Interviewer: The target is a DUF3168 domain-containing protein from Eggerthellaceae.

Target sequence: MDARELRRLLLETGMEVHYGHFTGDHPMPYLTYREVGTRDMSADNRALVRTRRWDIDLYTRGKQPEASAKVEALLDAHGIRFSATEYEAADGAFLQTVYEVRLMA

Starting antibody Fv, numbered sequentially along each chain: VH: QVHLEESGGGLVKPGGSLRLSCVASGFSFSKYIFSWIRQAPGKGLEWLSYIDGQGRSTSNADSMKGRFTISRDNARSSLYLQVHSLRVEDTAVYYCARQPTVRSPKSGDFLHWGQGTLVTVSS VL: QSALTQPPSASGTPGQRVTISCSGSSSIIVDGRPHWYQQLPGTAPKLLIYSYYRQRSGVPDRFSGSRSGTSASLAISGLRSEDEADYYCAAWDSSTNRVVFGTGTKVTVL

Predicted complex (target, then binder):
Amino acid sequence: MDARELRRLLLETGMEVHYGHFTGDHPMPYLTYREVGTRDMSADNRALVRTRRWDIDLYTRGKQPEASAKVEALLDAHGIRFSATEYEAADGAFLQTVYEVRLMA
Amino acid sequence: QVHLEESGGGLVKPGGSLRLSCVASGFSFSKYIFSWIRQAPGKGLEWLSYIDGQGRSTSNADSMKGRFTISRDNARSSLYLQVHSLRVEDTAVYYCARQPTVRSPKSGDFLHWGQGTLVTVSS
Amino acid sequence: QSALTQPPSASGTPGQRVTISCSGSSSIIVDGRPHWYQQLPGTAPKLLIYSYYRQRSGVPDRFSGSRSGTSASLAISGLRSEDEADYYCAAWDSSTNRVVFGTGTKVTVL
Repeated sequence: MDARELRRLLLETGMEVHYGHFTGDHPMPYLTYREVGTRDMSADNRALVRTRRWDIDLYTRGKQPEASAKVEALLDAHGIRFSATEYEAADGAFLQTVYEVRLMA
Repeated sequence: QVHLEESGGGLVKPGGSLRLSCVASGFSFSKYIFSWIRQAPGKGLEWLSYIDGQGRSTSNADSMKGRFTISRDNARSSLYLQVHSLRVEDTAVYYCARQPTVRSPKSGDFLHWGQGTLVTVSS
Repeated sequence: QSALTQPPSASGTPGQRVTISCSGSSSIIVDGRPHWYQQLPGTAPKLLIYSYYRQRSGVPDRFSGSRSGTSASLAISGLRSEDEADYYCAAWDSSTNRVVFGTGTKVTVL
């Protein structure tokens, strides 16, 4: 799965989806996605499987279980394993949920 | 506004015990995972342990093993560190810190810290 | 031997760029995605950067984080006298199930 396929997948949530950067105020909830690098699984110091690491960030005004459930259900339906971490903004204005995923190259 | 305040530090003789407290306000205490972190004078930061919303703690630093007990009282929005058999090397500022996530102890990104409470272990 | 190693010091003049490294095993650097703290004298640490590169809201853009291999880096561009502080990286270590703090770096503004 490449970046274009990931974007198309995330758009199925019905949320705005933006690559890697914030270009002004966006109505919440919205999603961003960004590649963070590769982690190869290897034997004998040679890569056997190449995976690309992606961050998918969900921004909500407060805790919105329905928004996170949409993202998680979509990832589950496509067999994409993830870990999730929630971060509150310093001023409490929004909640950021970070999904760390690995996609095969 | 999230606030954490430690107390219960002080001067204690080697072999003594103290109970450190961290009182929280400004958020739903029971939903969050907390850690204790300490810093000896002029030294770096040392993570000690975490406690989840259900009062479970499944990992701690080797330095803490068998001598420190972490606990919480959700009704009082309070976190505790009971320290026993204190040694001179336990002299440090002790901090409580809140994780940004509510699901997993797998962290290290402590967003909110208390001011710290000083424990001095000396004859 | 610390599980996360930082240089003990770094220095620069006002306006310069200072970079601090944080090195460790893949169970820490790759799996744990290091975070960065600033600690001013007599105060609790303040989270600047989380998960490699994410700026804490309210942190100036001149603080940035990155990773290359099993090394994470904090960069301070446009160095100012108020940046003189101790800096720590930190991460979850998946091999021990513990949080690890780096050895710390004292930044001096000349």

Designer: Every structure and binding outcome here is a prediction from modelled complexes, not a measurement.

Interviewer: The first step is light-chain Y50H. This framework tyrosine packs on target Y87 and hydrogen-bonds to Q96. What does the mutation do to the interaction?

Designer: It is predicted to loosen it. Histidine keeps both contacts and light-chain S57 gains packing on target A89 and F94, but light-chain R33 loses its salt bridge to target E100. That loss may matter, though the local contacts offer no explanation.

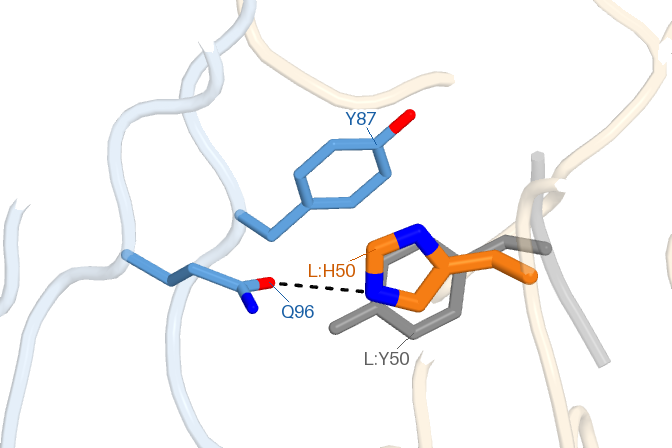
Light-chain Y50H beside target Y87 and Q96, with the old side chain gray, the new one orange and target residues blue. Throughout, dashed lines are the polar contacts of just the one model drawn; the description keeps to bonds found in a majority of the models.

Interviewer: Light-chain R54, in CDR-L2, forms salt bridges with target D55 and D57 and packs against D55 and V98. Does R54N compromise binding?

Designer: Yes, severely, in the prediction, and the complex has no reliable pose. Asparagine is probably too short to reach the aspartates while covering V98.

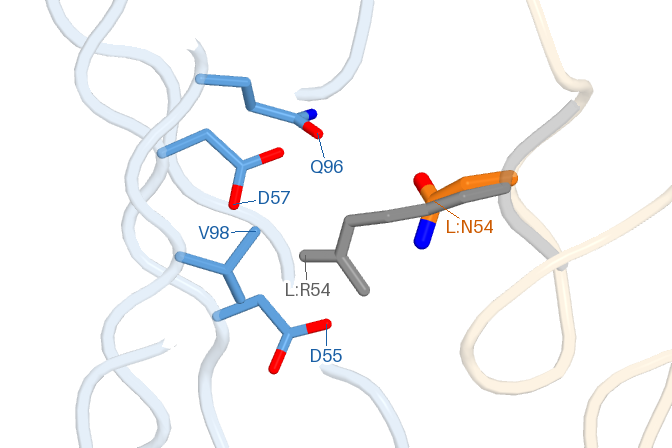
Light-chain R54N overlaid on the earlier pose, with target D55, D57, Q96 and V98.

Interviewer: Heavy-chain L111, in CDR-H3, only grazes target E88. L111K: good idea or bad idea?

Designer: Bad idea; predicted binding drops. Lysine hydrogen-bonds to the E88 backbone, but light-chain R56 and S57 lose their contacts with target A90. The new bond may come at the cost of shifting CDR-L2.

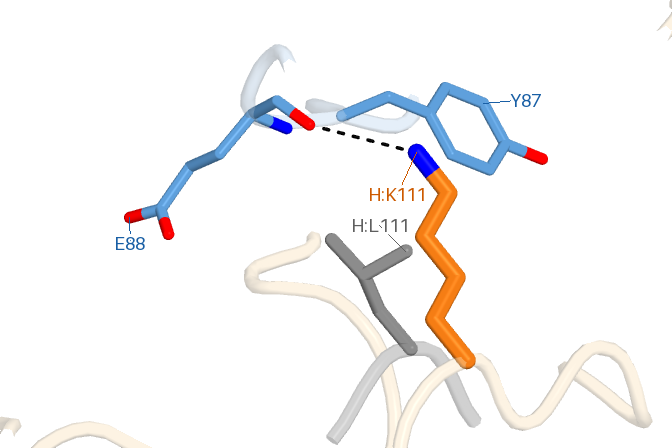
Heavy-chain L111K near target Y87 and E88.

Interviewer: Light-chain Y52, in CDR-L2, hydrogen-bonds to target R53. Does Y52D push affinity up or down?

Designer: Up, by prediction, so it becomes the running best. Aspartate makes no lasting target contact. Light-chain S57 gains packing on target A89 and F94, while light-chain R33 stops packing on E100. Perhaps the negative charge eases repulsion between target R53 and nearby light-chain R33 and R67.

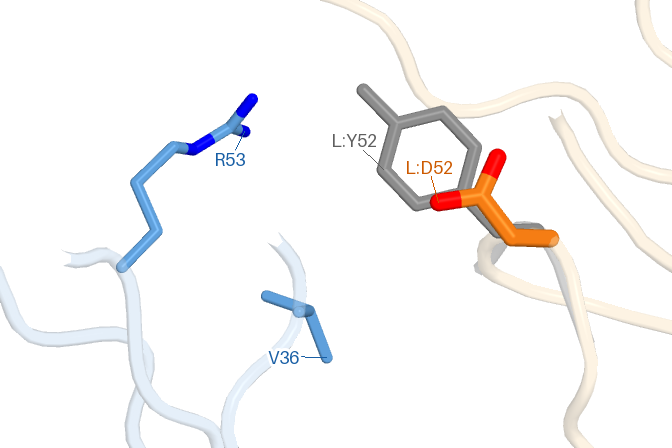
Light-chain Y52D near target V36 and R53.

Interviewer: Now heavy-chain L111 packs on target Y87. Light-chain R33, in CDR-L1, forms salt bridges with target D55 and E100, packs on V36 and sits near the like-charged R53. Does heavy-chain L111A/light-chain R33Y outperform the running best?

Designer: No, it is predicted to underperform badly, with no dependable pose. Alanine offers less packing and tyrosine cannot form salt bridges, but this step cannot separate their effects.

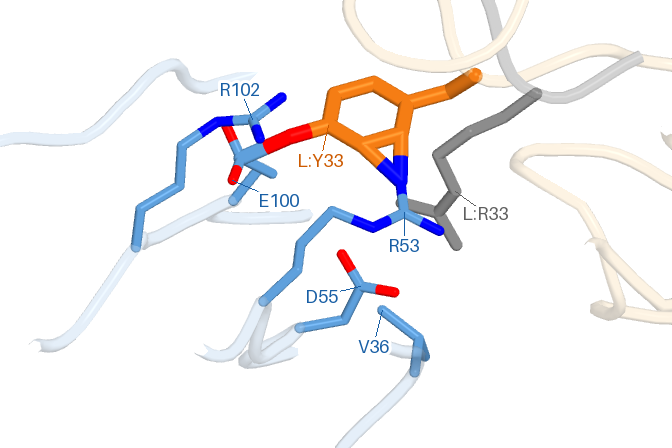
Light-chain R33Y with target V36, R53, D55, E100 and R102.

Interviewer: Light-chain V30, in CDR-L1, hydrogen-bonds through its backbone to target R53. What does V30L do to the interaction?

Designer: Nothing notable; the modelled interaction holds. Leucine keeps that bond, which presumably depends little on the side chain. Valine stays.

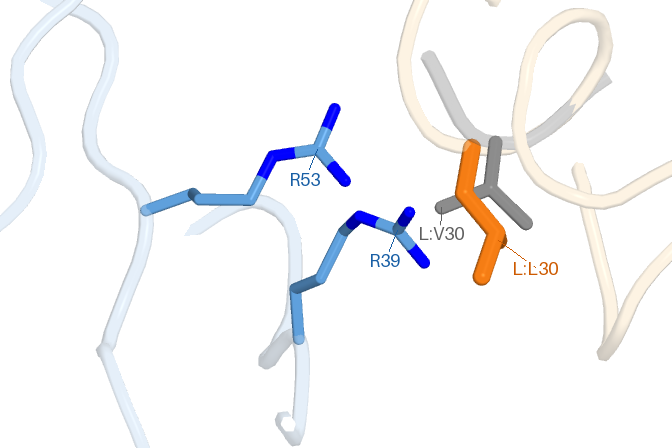
Light-chain V30L near target R39 and R53.

Interviewer: Heavy-chain T101, in CDR-H3, packs on target T85. Tell me if T101Q compromises binding.

Designer: No, predicted binding is about the same. Glutamine only brushes target A84, T85 and E86, suggesting that threonine's packing contributes little. The running best is unchanged.

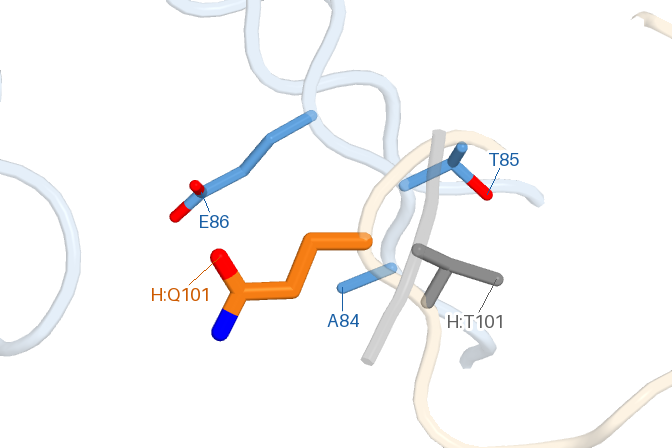
Heavy-chain T101Q beside target A84, T85 and E86.

Interviewer: Back to light-chain R33, with its salt bridges to target D55 and E100. R33Q on its own: good idea or bad?

Designer: Bad; predicted binding falls sharply and the pose becomes uncertain. Glutamine is polar but shorter and neutral. Pairing with those acids apparently outweighs any repulsion from target R53.

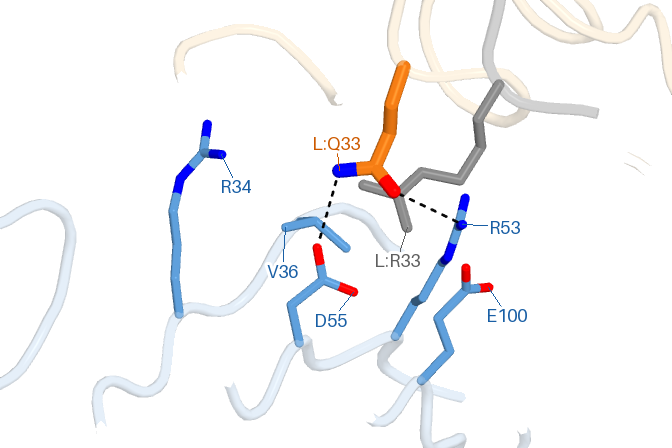
Light-chain R33Q with target R34, V36, R53, D55 and E100.

Interviewer: Next is heavy-chain T101K/light-chain R54Y. The threonine packs on target T85, and the arginine pairs with D55 and D57 and rests on V98. Does affinity go up or down?

Designer: Up, in the model, and both mutations carry forward. Heavy-chain K101 packs on target E86 and makes a backbone-to-backbone hydrogen bond with it, though it lies near the like-charged K63. Light-chain Y54 hydrogen-bonds to target D55 and D57 and packs on them, Q96 and V98. Light-chain Y53 and R67 lose contact with target V36.

Tyrosine plausibly supplies the reach that asparagine lacks, so a positive charge seems optional there. Neither mutation can take the credit alone.

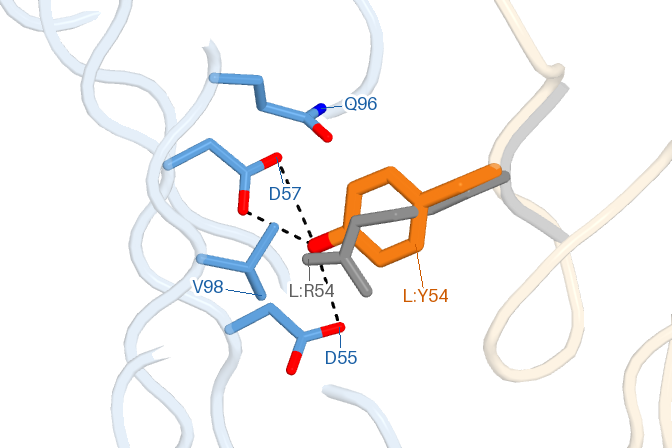
Light-chain R54Y with target D55, D57, Q96 and V98.

Interviewer: Heavy-chain P100, in CDR-H3, packs on target T85 and Y87. Is it correct that P100R outperforms the running best?

Designer: No, it is computed to bind far worse, without a trustworthy pose. Proline likely shapes the loop and fits snugly where a long, charged side chain cannot.

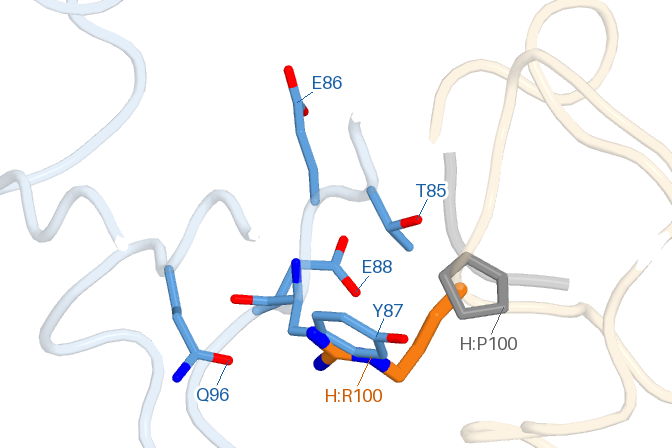
Heavy-chain P100R overlaid on the earlier pose, with target T85, E86, Y87, E88 and Q96.

Interviewer: Light-chain R56, in CDR-L2, hydrogen-bonds to the backbone of target E88 and packs on A90. What does R56Q do?

Designer: It greatly loosens the predicted interaction. Glutamine keeps the hydrogen bond but loses the A90 packing. Heavy-chain D109 and L111 also stop packing on target Y87, and heavy-chain H112 loses a hydrogen bond to E88. Arginine may help seat both chains along this strand.

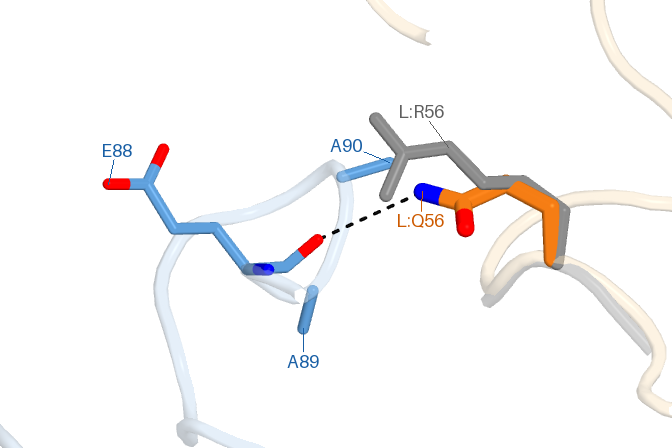
Light-chain R56Q beside target E88, A89 and A90.

Interviewer: Heavy-chain K106, in CDR-H3, has no consistent target contact. Light-chain R33 packs on target V36 and R53 and pairs with D55 and E100. Does heavy-chain K106H/light-chain R33W compromise binding?

Designer: Yes, heavily, by prediction, and no convincing pose emerges. Losing the arginine's charge could suffice, as R33Q suggests, but K106H may contribute.

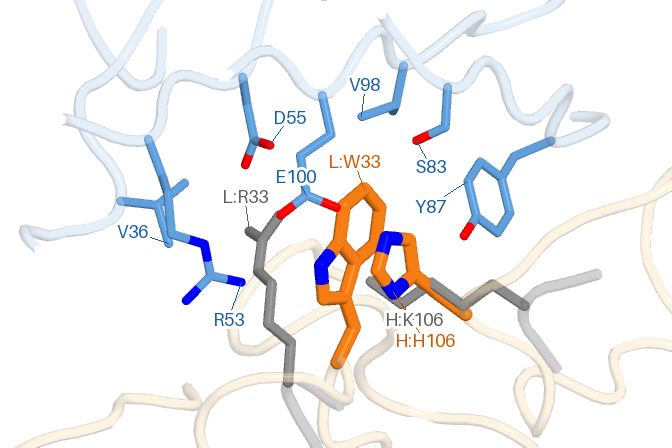
Heavy-chain K106H/light-chain R33W overlaid on the earlier pose, with target V36, R53, D55, S83, Y87, V98 and E100.

Interviewer: In CDR-L2, light-chain S51 hardly meets target Y87, while light-chain S57 packs on target A89 and F94 and hydrogen-bonds to the A90 backbone. S51I/S57D: good idea or bad?

Designer: Bad; expected binding drops steeply, and the model finds no secure pose. Isoleucine might crowd the loop, or aspartate might put charge against a nonpolar patch. Either could be responsible.

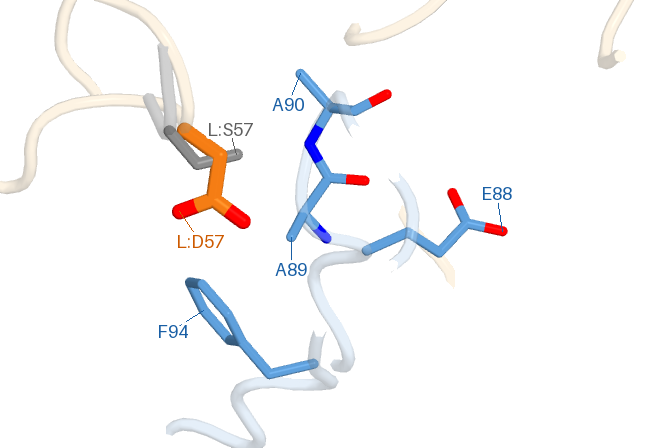
Light-chain S57D overlaid on the earlier pose, with target E88, A89, A90 and F94.

Interviewer: Heavy-chain V102, in CDR-H3, packs on target T85. Does V102S push affinity up or down?

Designer: Up, in the prediction, making it the running best. Serine keeps the packing and adds hydrogen bonds to T85 and the A84 backbone. Heavy-chain K101 is no longer close to target K63, although heavy-chain K106 now nears target R53. A small hydroxyl side chain seems to satisfy polar groups on this strand that valine cannot.

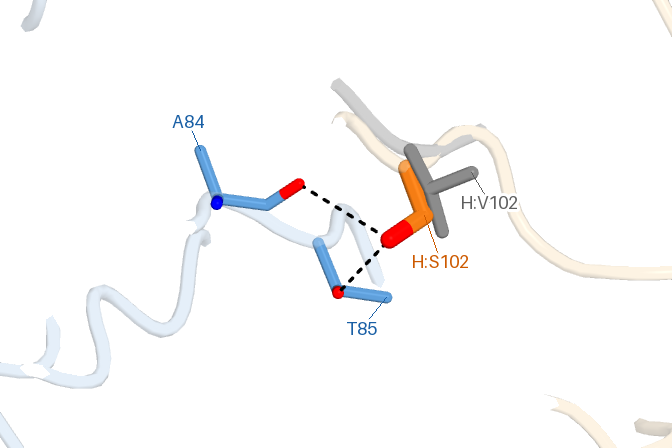
Heavy-chain V102S beside target A84 and T85.

Interviewer: Light-chain Y54 hydrogen-bonds to target D55 and D57 and packs on them, H21, Q96 and V98. Does Y54F outperform the running best?

Designer: No, its predicted binding is far worse. Phenylalanine keeps the packing but cannot hydrogen-bond to the aspartates. Heavy-chain S102 also loses its hydrogen bond to target T85, and heavy-chain R103 its bonds to E72 and A84. Only the hydroxyl is removed, which suggests those acids need a polar partner.

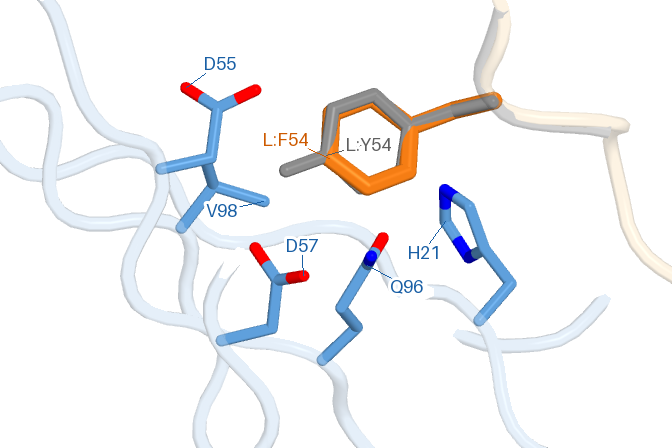
Light-chain Y54F with target H21, D55, D57, Q96 and V98.

Interviewer: Which design comes out best overall?

Designer: The one with light-chain Y52D/R54Y and heavy-chain T101K/V102S. It is predicted to bind far better than the start, and its modelled interface is confident.

Final sequence: VH: QVHLEESGGGLVKPGGSLRLSCVASGFSFSKYIFSWIRQAPGKGLEWLSYIDGQGRSTSNADSMKGRFTISRDNARSSLYLQVHSLRVEDTAVYYCARQPKSRSPKSGDFLHWGQGTLVTVSS VL: QSALTQPPSASGTPGQRVTISCSGSSSIIVDGRPHWYQQLPGTAPKLLIYSDYYQRSGVPDRFSGSRSGTSASLAISGLRSEDEADYYCAAWDSSTNRVVFGTGTKVTVL

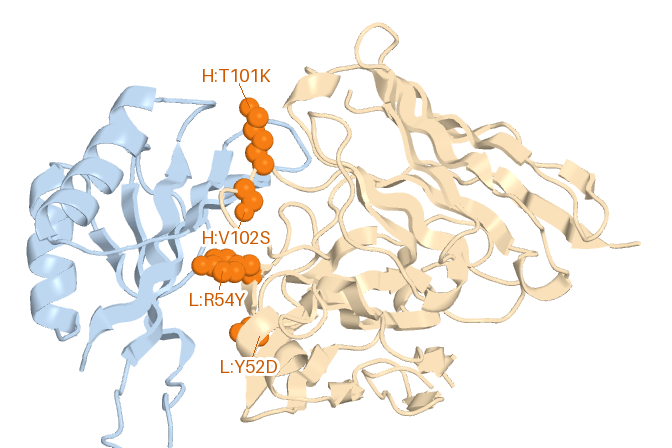
The final complex, target pale blue and binder pale orange, with side chains that differ from the start as orange spheres.

Interviewer: What does this target want from a binder?

Designer: The predictions favor well-placed partners for its acidic strand residues. That means arginine at light-chain 33 for target D55 and E100, and a long hydrogen-bond donor at light-chain 54 for D55 and D57, tyrosine in the best design.

Along target A84 to A90, they favor a compact proline at heavy-chain 100, a small hydroxyl at heavy-chain 102, and keeping heavy-chain L111 and light-chain Y50, R56 and S57. Heavy-chain R98 and R103 add modelled salt bridges to target E88 and E72, though neither is varied. Light-chain 52 does better with aspartate than tyrosine, while light-chain 30 and heavy-chain 101 tolerate some change.

They disfavor neutralizing light-chain 33, a short or wholly nonpolar side chain at light-chain 54, and a long, charged one at heavy-chain 100. A new contact also seems a poor trade when it disturbs those around target Y87 and A90.